# Nanobody variants against a Wzt C-terminal domain-containing protein

The target was a Wzt C-terminal domain-containing protein from Streptosporangiales, or one domain of it.

Target sequence: MIGELFRENIHLSYHQIQIRPQDELGPACPRAFGNGLVALDDEEPDGATILTGIAMGQVEMTVRLAEEAPPLDLDSWEEIVDISIESTFGSLIVCGLDGDLPRNLPNLAWKGPGFYRLRVHAIGRDTDVDGTAFTPTERYAIVSWPAPCPAPDRVHKLTDVFGAEVRDRAPQAGTTWPTRKNPSGS

Starting nanobody, numbered sequentially rather than by an antibody scheme: DVQLVESGGGLVQAGGSLRLSCAASGFTIGKADMYWGRQAPGKGREWVSDIYSAGDYIYYASSVKGRFTISRDNAKNTLYLQMNNLKPEDTALYYCVKMSGGLQEPAVVVWGQGTQVTVSS

A model of the two together, with the target as the first chain:
Amino acid sequence: MIGELFRENIHLSYHQIQIRPQDELGPACPRAFGNGLVALDDEEPDGATILTGIAMGQVEMTVRLAEEAPPLDLDSWEEIVDISIESTFGSLIVCGLDGDLPRNLPNLAWKGPGFYRLRVHAIGRDTDVDGTAFTPTERYAIVSWPAPCPAPDRVHKLTDVFGAEVRDRAPQAGTTWPTRKNPSGS
Amino acid sequence: DVQLVESGGGLVQAGGSLRLSCAASGFTIGKADMYWGRQAPGKGREWVSDIYSAGDYIYYASSVKGRFTISRDNAKNTLYLQMNNLKPEDTALYYCVKMSGGLQEPAVVVWGQGTQVTVSS
Repeated sequence: MIGELFRENIHLSYHQIQIRPQDELGPACPRAFGNGLVALDDEEPDGATILTGIAMGQVEMTVRLAEEAPPLDLDSWEEIVDISIESTFGSLIVCGLDGDLPRNLPNLAWKGPGFYRLRVHAIGRDTDVDGTAFTPTERYAIVSWPAPCPAPDRVHKLTDVFGAEVRDRAPQAGTTWPTRKNPSGS
Repeated sequence: DVQLVESGGGLVQAGGSLRLSCAASGFTIGKADMYWGRQAPGKGREWVSDIYSAGDYIYYASSVKGRFTISRDNAKNTLYLQMNNLKPEDTALYYCVKMSGGLQEPAVVVWGQGTQVTVSS
């Protein structure tokens, strides 16, 4: 599927776009946002969270699936970060914490179980920080490709003020995130 | 110390109504963002409705909009989900979640054990 773009406006809340298995949707506790944009979730298998400038509302999300790392598009975006994520069950859906699931965005784990590299892009996060957007003021893009060797986060571009402030506020050594528990099985 | 206890589930015929309760302890429910989720048998978890402490904004999943109503009673420290015109596809374990707000405390979540709702056709 080289060159095909999937695009959909998605609803988010709590400054969060989630990347989760379809069967494990719901609240999660992201780790520290040291790169200013995206973090793996704590104690959730196969989870990550993208931090948004708005507190709630609509953003434009674009997804591309690739066989390998694409060329960097430094001029179109304010923030660009690569992360590695494991997909244990071959399912990684982009969604908000609340709101209906997207209808037109593909599974990021399109080659099945294994490790993927995600290139996360953002623009417009400084437009209305902590605001509510009824129409998109922020745009995001994710490119997913299979990558069997996980690698540390890589910041290719970090030029918005929001991301710089997130990095400055990232938890210090010794800070603990609260532990979460799943509901009991039925 | 934070605990959430759901109740009010049961067996109901299609078209019926139930009111779920989520009793909170260890925090003030009126100062928290609260979330109702559900998990159907053999299926994944899904969002149903939430209510934000700031501005009392309320949102619903499209599958329940117009049929379900979220509310809270701060004096009783209790969250509610009024479910009307129930359908078999509403059959699920329903659970409430306490959400954290703000950038400093993203997704600090606590949830209860849930209450079963079964809708017969």

All structures and outcomes below are model predictions, and none was tested experimentally.

## Step 1: Y35F/V109T

The binder's Tyr35, in CDR1, rested against target Pro27 and Leu97, while Val109 in CDR3 only grazed the target around Pro27. The predicted effect of Y35F/V109T was strongly unfavorable for binding. No reliable complex emerged, so the loss could not be assigned to either the missing tyrosine hydroxyl or the more polar threonine.

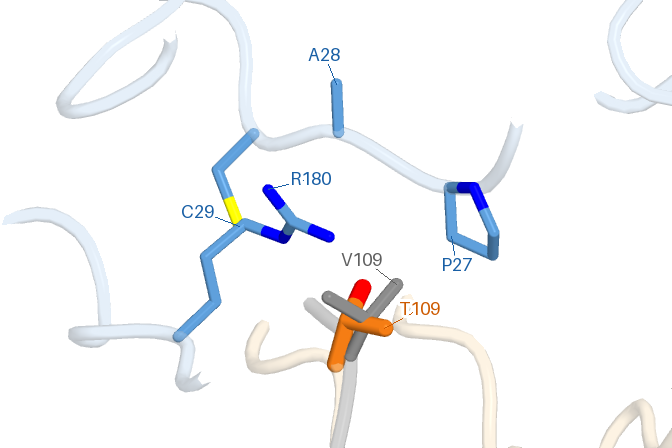
V109T laid onto the earlier pose, with the old side chain gray, the new one orange, and target Pro27, Ala28, Cys29 and Arg180 blue. Throughout, dashed lines are the polar contacts of just the one model drawn; a bond that most other predictions lack is treated as absent in the text.

## Step 2: S100N/P106L

In CDR3, Ser100 brushed target Tyr14, and Pro106 had no lasting contact. Against the running best, S100N/P106L was predicted to give a better binder, and both replacements were carried forward. Asn100 stayed marginal, but Leu106 reached target Leu51, Ala107 met target Trp177, and Asp50 gained a hydrogen bond to target Tyr14. Added nonpolar contact may explain the pair's gain.

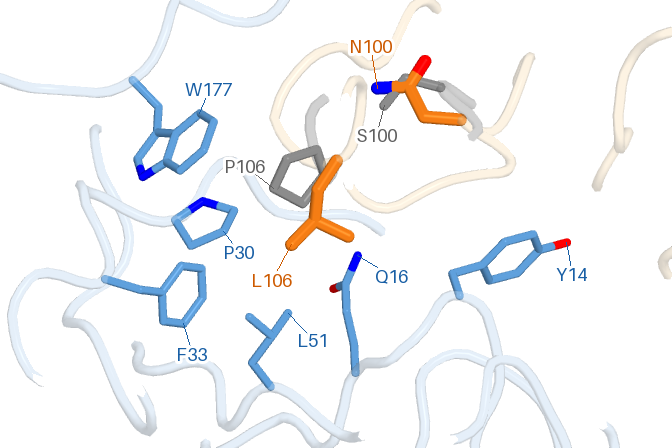
P106L and S100N with target Tyr14, Leu51 and Trp177.

## Step 3: Y52R/Q104D/V109D

Tyr52 in CDR2 hydrogen-bonded to target Ser13 and Asp98 and lay against Ser13, Tyr14 and Met56. The binder's Gln104 and Val109 touched little. Introducing these replacements was expected to weaken binding greatly, and the variant could not be placed reliably. Losing the ring or adding two carboxylates to CDR3 could have been responsible.

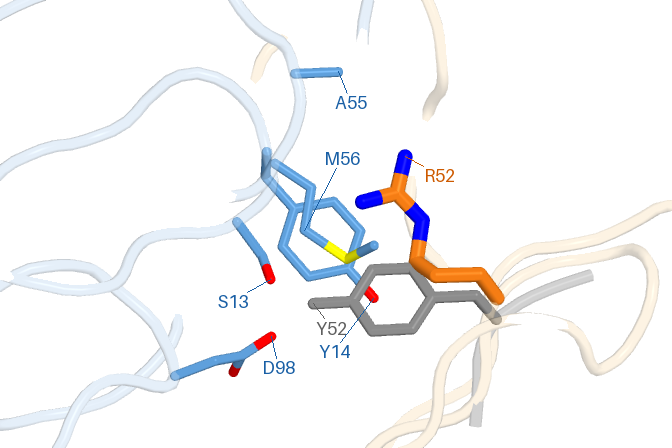
Y52R with target Ser13, Tyr14, Met56 and Asp98.

## Step 4: Y35F/Y52T/A107F

Binder Tyr35 covered target Pro27 and Leu97, Tyr52 bridged target Ser13 and Asp98, and Ala107 touched target Trp177. Modelled against the target, this variant showed a large loss in affinity and no dependable pose. Threonine was probably too short to keep the bridge, although the other replacements may have contributed.

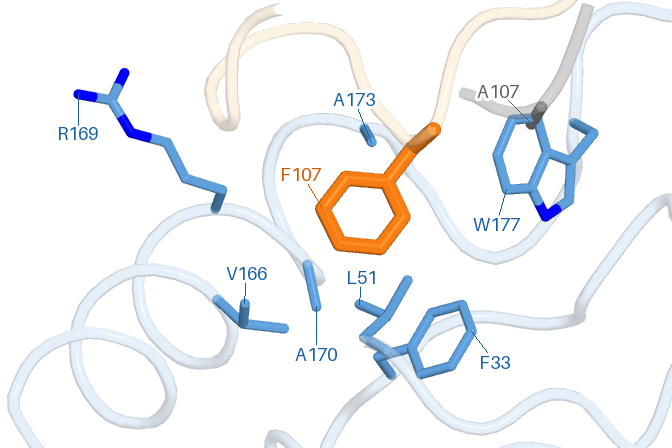
A107F with target Phe33, Leu51, Arg169 and Trp177.

## Step 5: M99F/A107W

In CDR3, Met99 lay against target Tyr14 and Pro27, and Ala107 against target Trp177. The prediction for M99F/A107W was roughly flat binding, so the running best stood. Phe99 kept both partners and added target Leu97, while Trp107 moved to target Phe33 and Arg169. The larger rings apparently fitted, but their added contacts brought no net benefit.

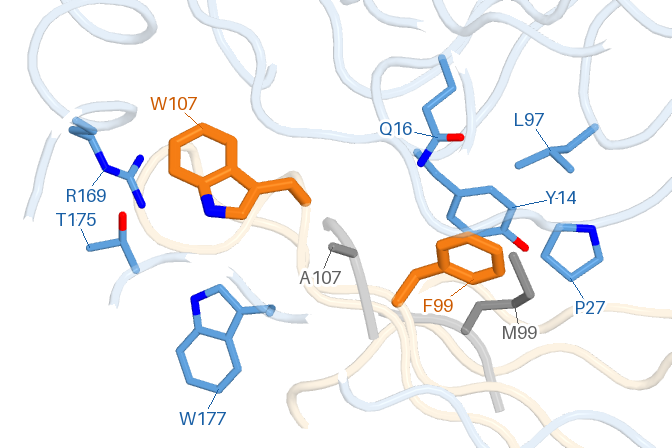
A107W and M99F with target Tyr14, Pro27, Leu97, Arg169 and Trp177.

## Step 6: N100I/V109Q

Binder Asn100 only skimmed target Tyr14, as Val109 did target Pro27, Ala28, Arg180 and Lys181. In the model, N100I/V109Q appeared to leave the nanobody far worse at binding, with no trustworthy pose. Such light contacts did not explain the loss; these positions may help shape CDR3.

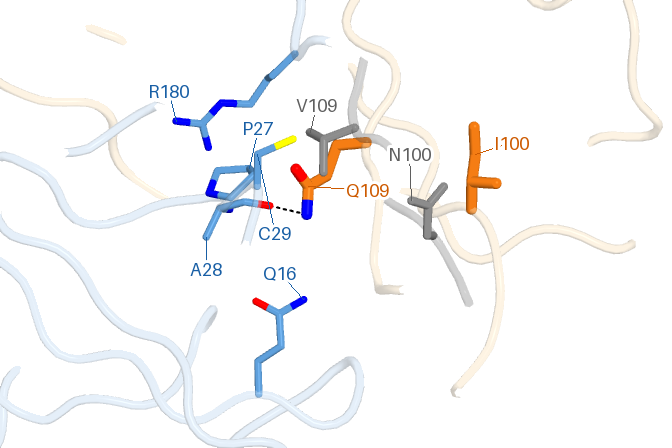
V109Q and N100I with target Gln16, Pro27, Ala28 and Arg180.

## Step 7: Q104F/L106P/A107L

In CDR3, Gln104 had no steady partner, Leu106 touched target Leu51, and Ala107 touched target Trp177. The computed effect was favorable for binding, and all three replacements were kept, including the return to Pro106.

Phe104 settled against the target's helical Phe162, Glu165 and Val166 and nearby Arg169. Pro106 took over target Trp177, and Leu107 met target Tyr14. This broader nonpolar coverage probably outweighed losses that included the hydrogen bond from binder Asp50 to target Tyr14.

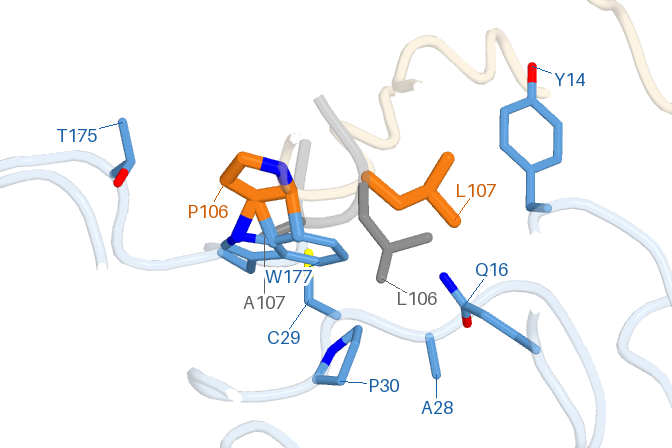
A107L and L106P with target Tyr14, Gln16 and Trp177.

## Step 8: Y52K/L103I

Binder Tyr52 hydrogen-bonded to target Ser13 and Asp98, and Leu103 in CDR3 contacted target Val129, Asp130 and Phe162. Against the running best, Y52K/L103I was predicted to make a poorer binder. Lys52 retained only target Met56, Ile103 touched target His15 and Phe162, and a shifted pose pulled binder Tyr35 off target Pro27 and Leu97. A flexible amine seemed a poor substitute for a polar ring, even near an aspartate.

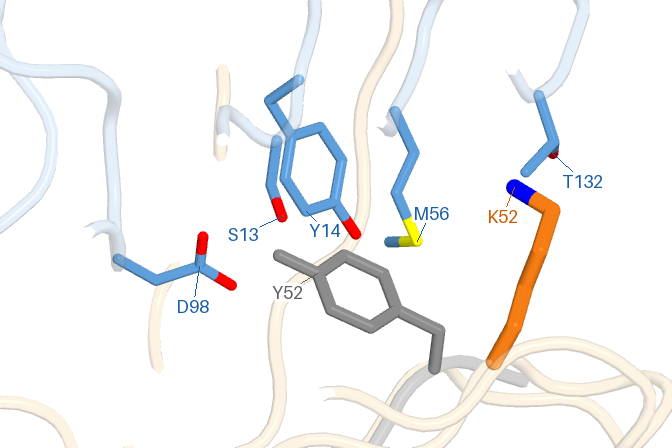
Y52K with target Ser13, Tyr14, Met56 and Asp98.

## Step 9: Y35I/N100R

Binder Tyr35 sat on target Pro27 and Leu97, while Asn100 grazed target Tyr14. With Y35I/N100R introduced, binding was expected to weaken sharply. The pose moved, Ile35 only brushed target Tyr14, and Arg100 found no stable partner. Binder Trp47 and Asp50 also lost their packing against target Gly99 and Asp98, suggesting that the tyrosine had helped seat this face.

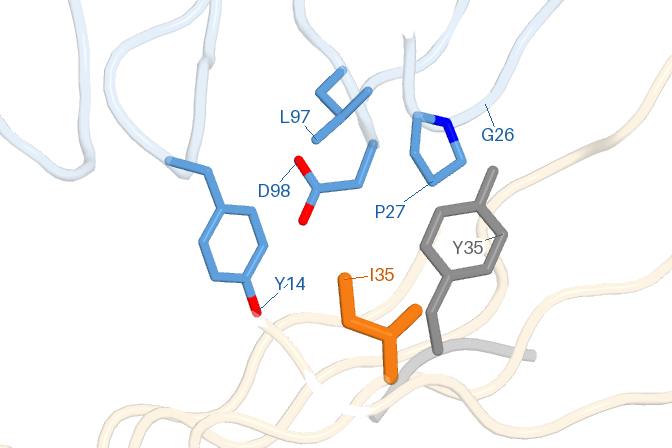
Y35I with target Tyr14, Pro27, Leu97 and Asp98.

## Step 10: Y57H/M99V

Tyr57 in CDR2 touched target Met56. Binder Met99 contacted target Tyr14, Pro27 and Leu97, with a backbone hydrogen bond to Tyr14. The variant showed a large loss in computed affinity. His57 kept its partner, but Val99 lost the hydrogen bond and target Leu97. Short, branched valine may fill this site less well than methionine or phenylalanine, though it was not tested alone.

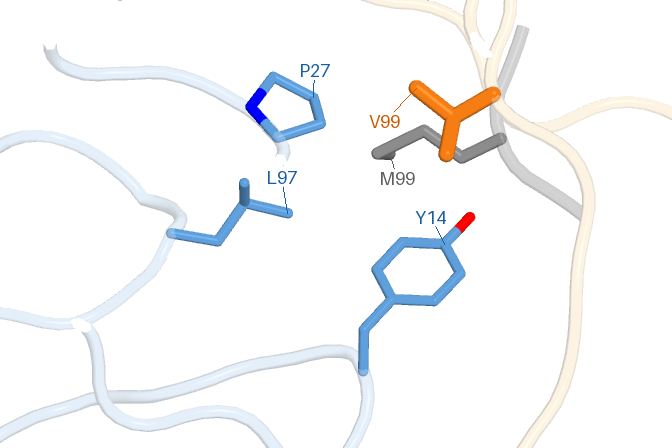
M99V with target Tyr14, Pro27 and Leu97.

## Step 11: Y35D/Y59M/F104I

Three binder rings were replaced: Tyr35 over target Pro27 and Leu97, CDR2's Tyr59 over target His11 and Met56, and Phe104 on the target helix. The call was that predicted binding fell steeply, and no credible pose remained. Placing a carboxylate against nonpolar proline and leucine was one plausible cost.

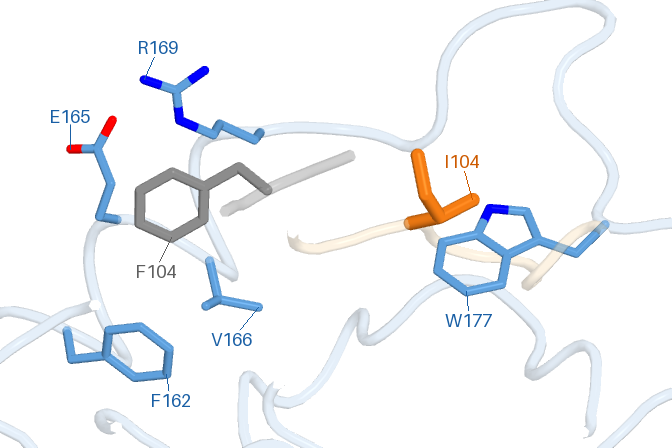
F104I laid onto the earlier pose, with target Phe162, Glu165, Val166 and Arg169.

## Step 12: G101I/F104E

In CDR3, Gly101 lightly touched target Tyr14, and Phe104 covered target Phe162, Glu165, Val166 and Arg169. In the model, this pair appeared to bind much worse, without a settled pose. Glutamate may have been repelled by target Glu165 while giving up ring packing, and isoleucine may have strained the loop.

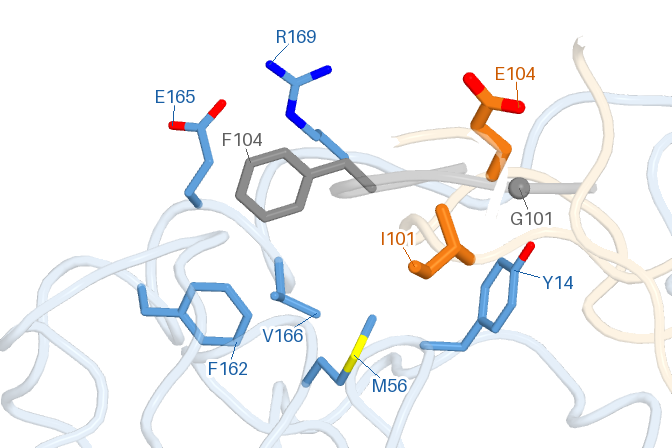
F104E and G101I laid onto the earlier pose, with target Tyr14, Phe162 and Glu165.

## Step 13: Y52Q/M99R

Binder Tyr52 and Met99 both pressed on target Tyr14, with Met99 also reaching target Pro27 and Leu97. The predicted effect was highly unfavorable for binding, and no reliable complex formed. Likely costs were the missing ring and a charge placed in a largely nonpolar site.

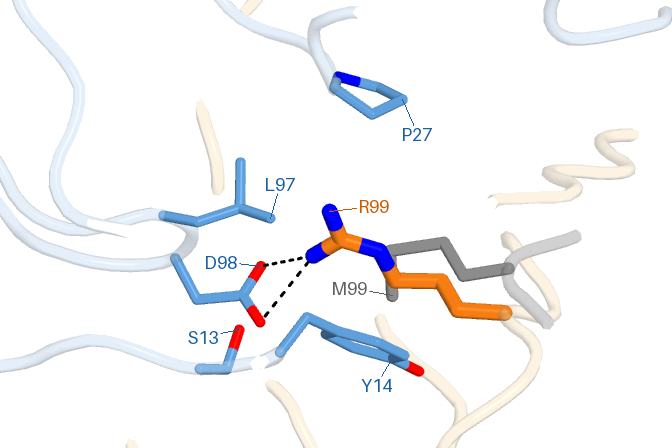
M99R with target Tyr14, Pro27, Leu97 and Asp98.

## Step 14: D33P/L107W

Asp33 in CDR1 and Leu107 in CDR3 both contacted target Tyr14, the aspartate also by a hydrogen bond. Compared with the running best, D33P/L107W was predicted to be a poorer binder. Pro33 held that tyrosine with a backbone hydrogen bond, but Trp107 moved to target Pro30. The pose shifted and binder Tyr35 lost target Leu97, perhaps because of tryptophan's bulk here or proline's rigidity.

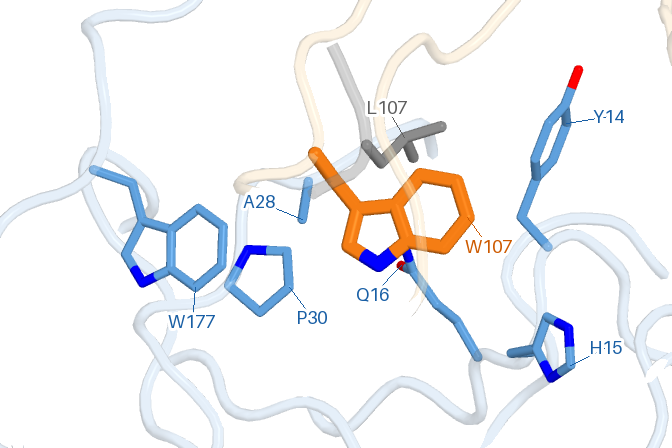
L107W with target Tyr14, Gln16, Pro30 and Trp177.

## Step 15: Y35R/P106T

Binder Tyr35 lay over target Pro27 and Leu97, and Pro106 against target Trp177. Introducing Y35R/P106T was expected to weaken binding severely. With no dependable pose, the cause was uncertain, but both replacements put polar groups where rings had met nonpolar surfaces.

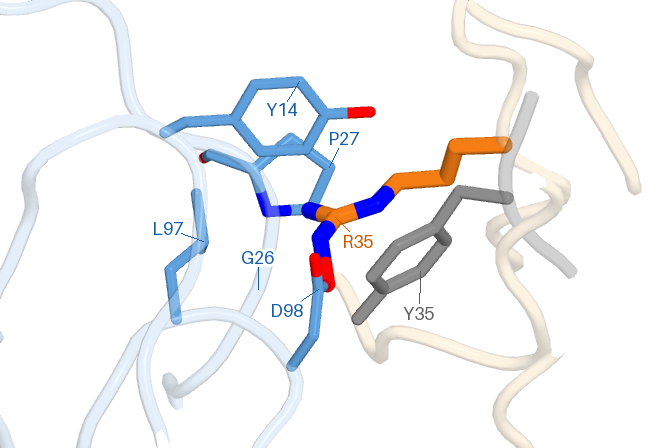
Y35R with target Tyr14, Pro27, Leu97 and Asp98.

## Step 16: Y52H/L103I

Binder Tyr52 linked target Ser13 and Asp98, while Leu103 touched target Val129, Asp130 and Phe162. Modelled against the target, Y52H/L103I gave a large gain in affinity and became the running best.

His52 kept both hydrogen bonds and still lay against target Tyr14 and Met56. Ile103 contacted target His15, Leu51 and Phe162. Binder Asp50 regained its hydrogen bond to target Tyr14, and Leu107 added target Gln16 and Leu97. The smaller polar ring may have allowed closer seating. Since step 8 also carried L103I, histidine was clearly favored over lysine, but isoleucine's own share was unresolved.

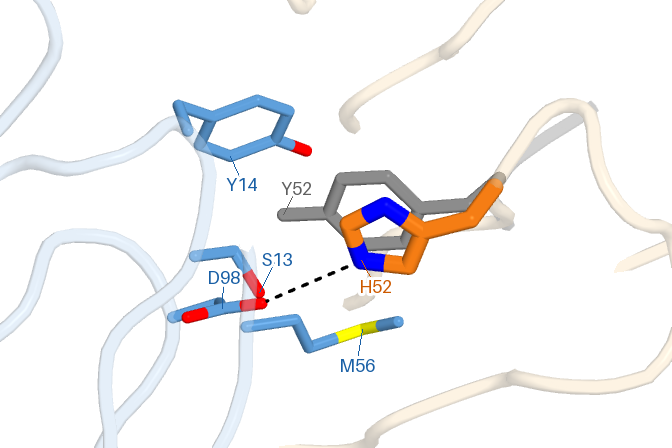
Y52H with target Ser13, Tyr14, Met56 and Asp98.

## Step 17: Y57L/N100V/E105Q

Binder Tyr57 spanned target Met56 and Phe134, while Asn100 and Glu105 in CDR3 merely brushed target Tyr14 and Trp177, respectively. Predicted binding was sharply down. Leu57 lost target Phe134, Val100 had no steady contact, and Gln105 stayed marginal. Binder Leu107 also lost target Gln16 and Leu97, so loosened CDR3 packing may have compounded the missing ring.

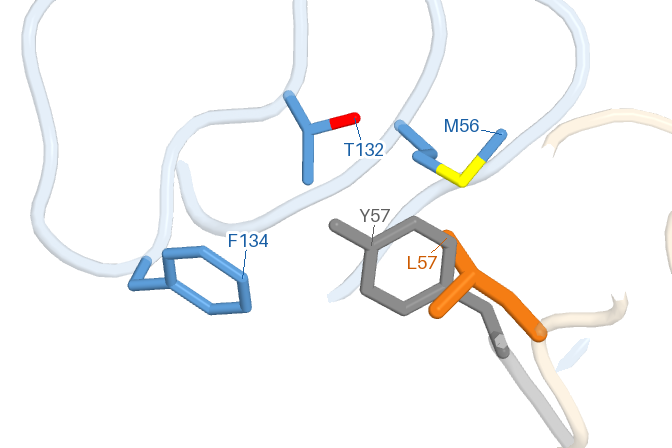
Y57L with target Met56, Thr132 and Phe134.

## Step 18: H52Y/I103L/V108I

Binder His52 hydrogen-bonded to target Ser13 and Asp98, Ile103 touched target His15, Leu51 and Phe162, and Val108 in CDR3 met target Pro27. In the model, this variant appeared far worse at binding. Leu103 kept the same partners and Ile108 added target Ala28 and Cys29, but Tyr52 made neither hydrogen bond. The contacts gained by binder Asp50 and Leu107 in step 16 also vanished, consistent with that step's pair having improved the fit.

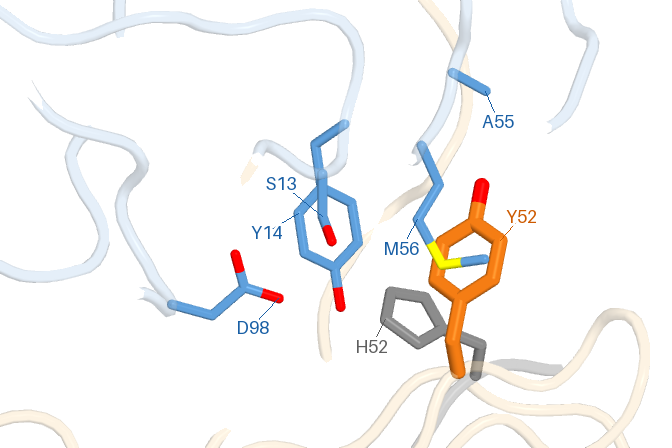
H52Y with target Ser13, Tyr14, Met56 and Asp98.

## The resulting design and the target's preferences

The overall best came from step 16 and was predicted to bind far better than the start, with a confidently modelled interface. It carried Y52H/S100N/L103I/Q104F/A107L.

Final sequence: DVQLVESGGGLVQAGGSLRLSCAASGFTIGKADMYWGRQAPGKGREWVSDIHSAGDYIYYASSVKGRFTISRDNAKNTLYLQMNNLKPEDTALYYCVKMNGGIFEPLVVVWGQGTQVTVSS

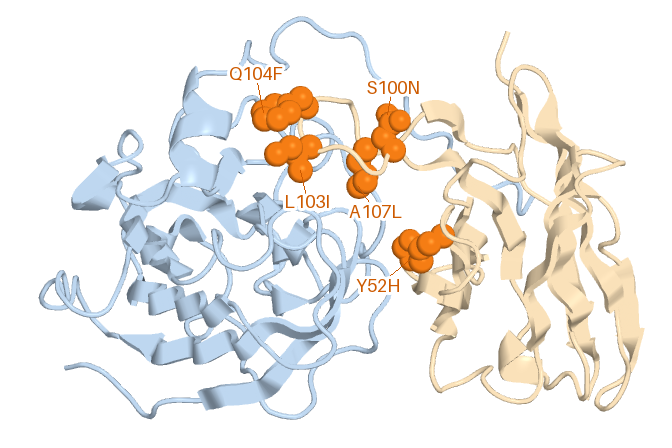
The final complex, with the target pale blue, the binder pale orange, and side chains differing from the start as orange spheres.

The predictions favored nonpolar packing around target Tyr14, Pro27 and Leu97, supplied by binder Tyr35, Met99 and Leu107. At binder position 52 they favored a compact polar ring bonding to target Ser13 and Asp98, with tyrosines at 57 and 59 covering target Met56. In CDR3, they favored hydrophobic Ile103 and aromatic Phe104 toward the target helix, with Pro106 against target Trp177.

Although replacements were never made singly, the predictions argued against replacing binder Tyr35, removing the ring at 52, shortening 99 to valine, or placing charges at 99 or 104. Binder Asn100 and Val109 also appeared best retained: they touched little, yet every variant replacing either was predicted to bind far worse.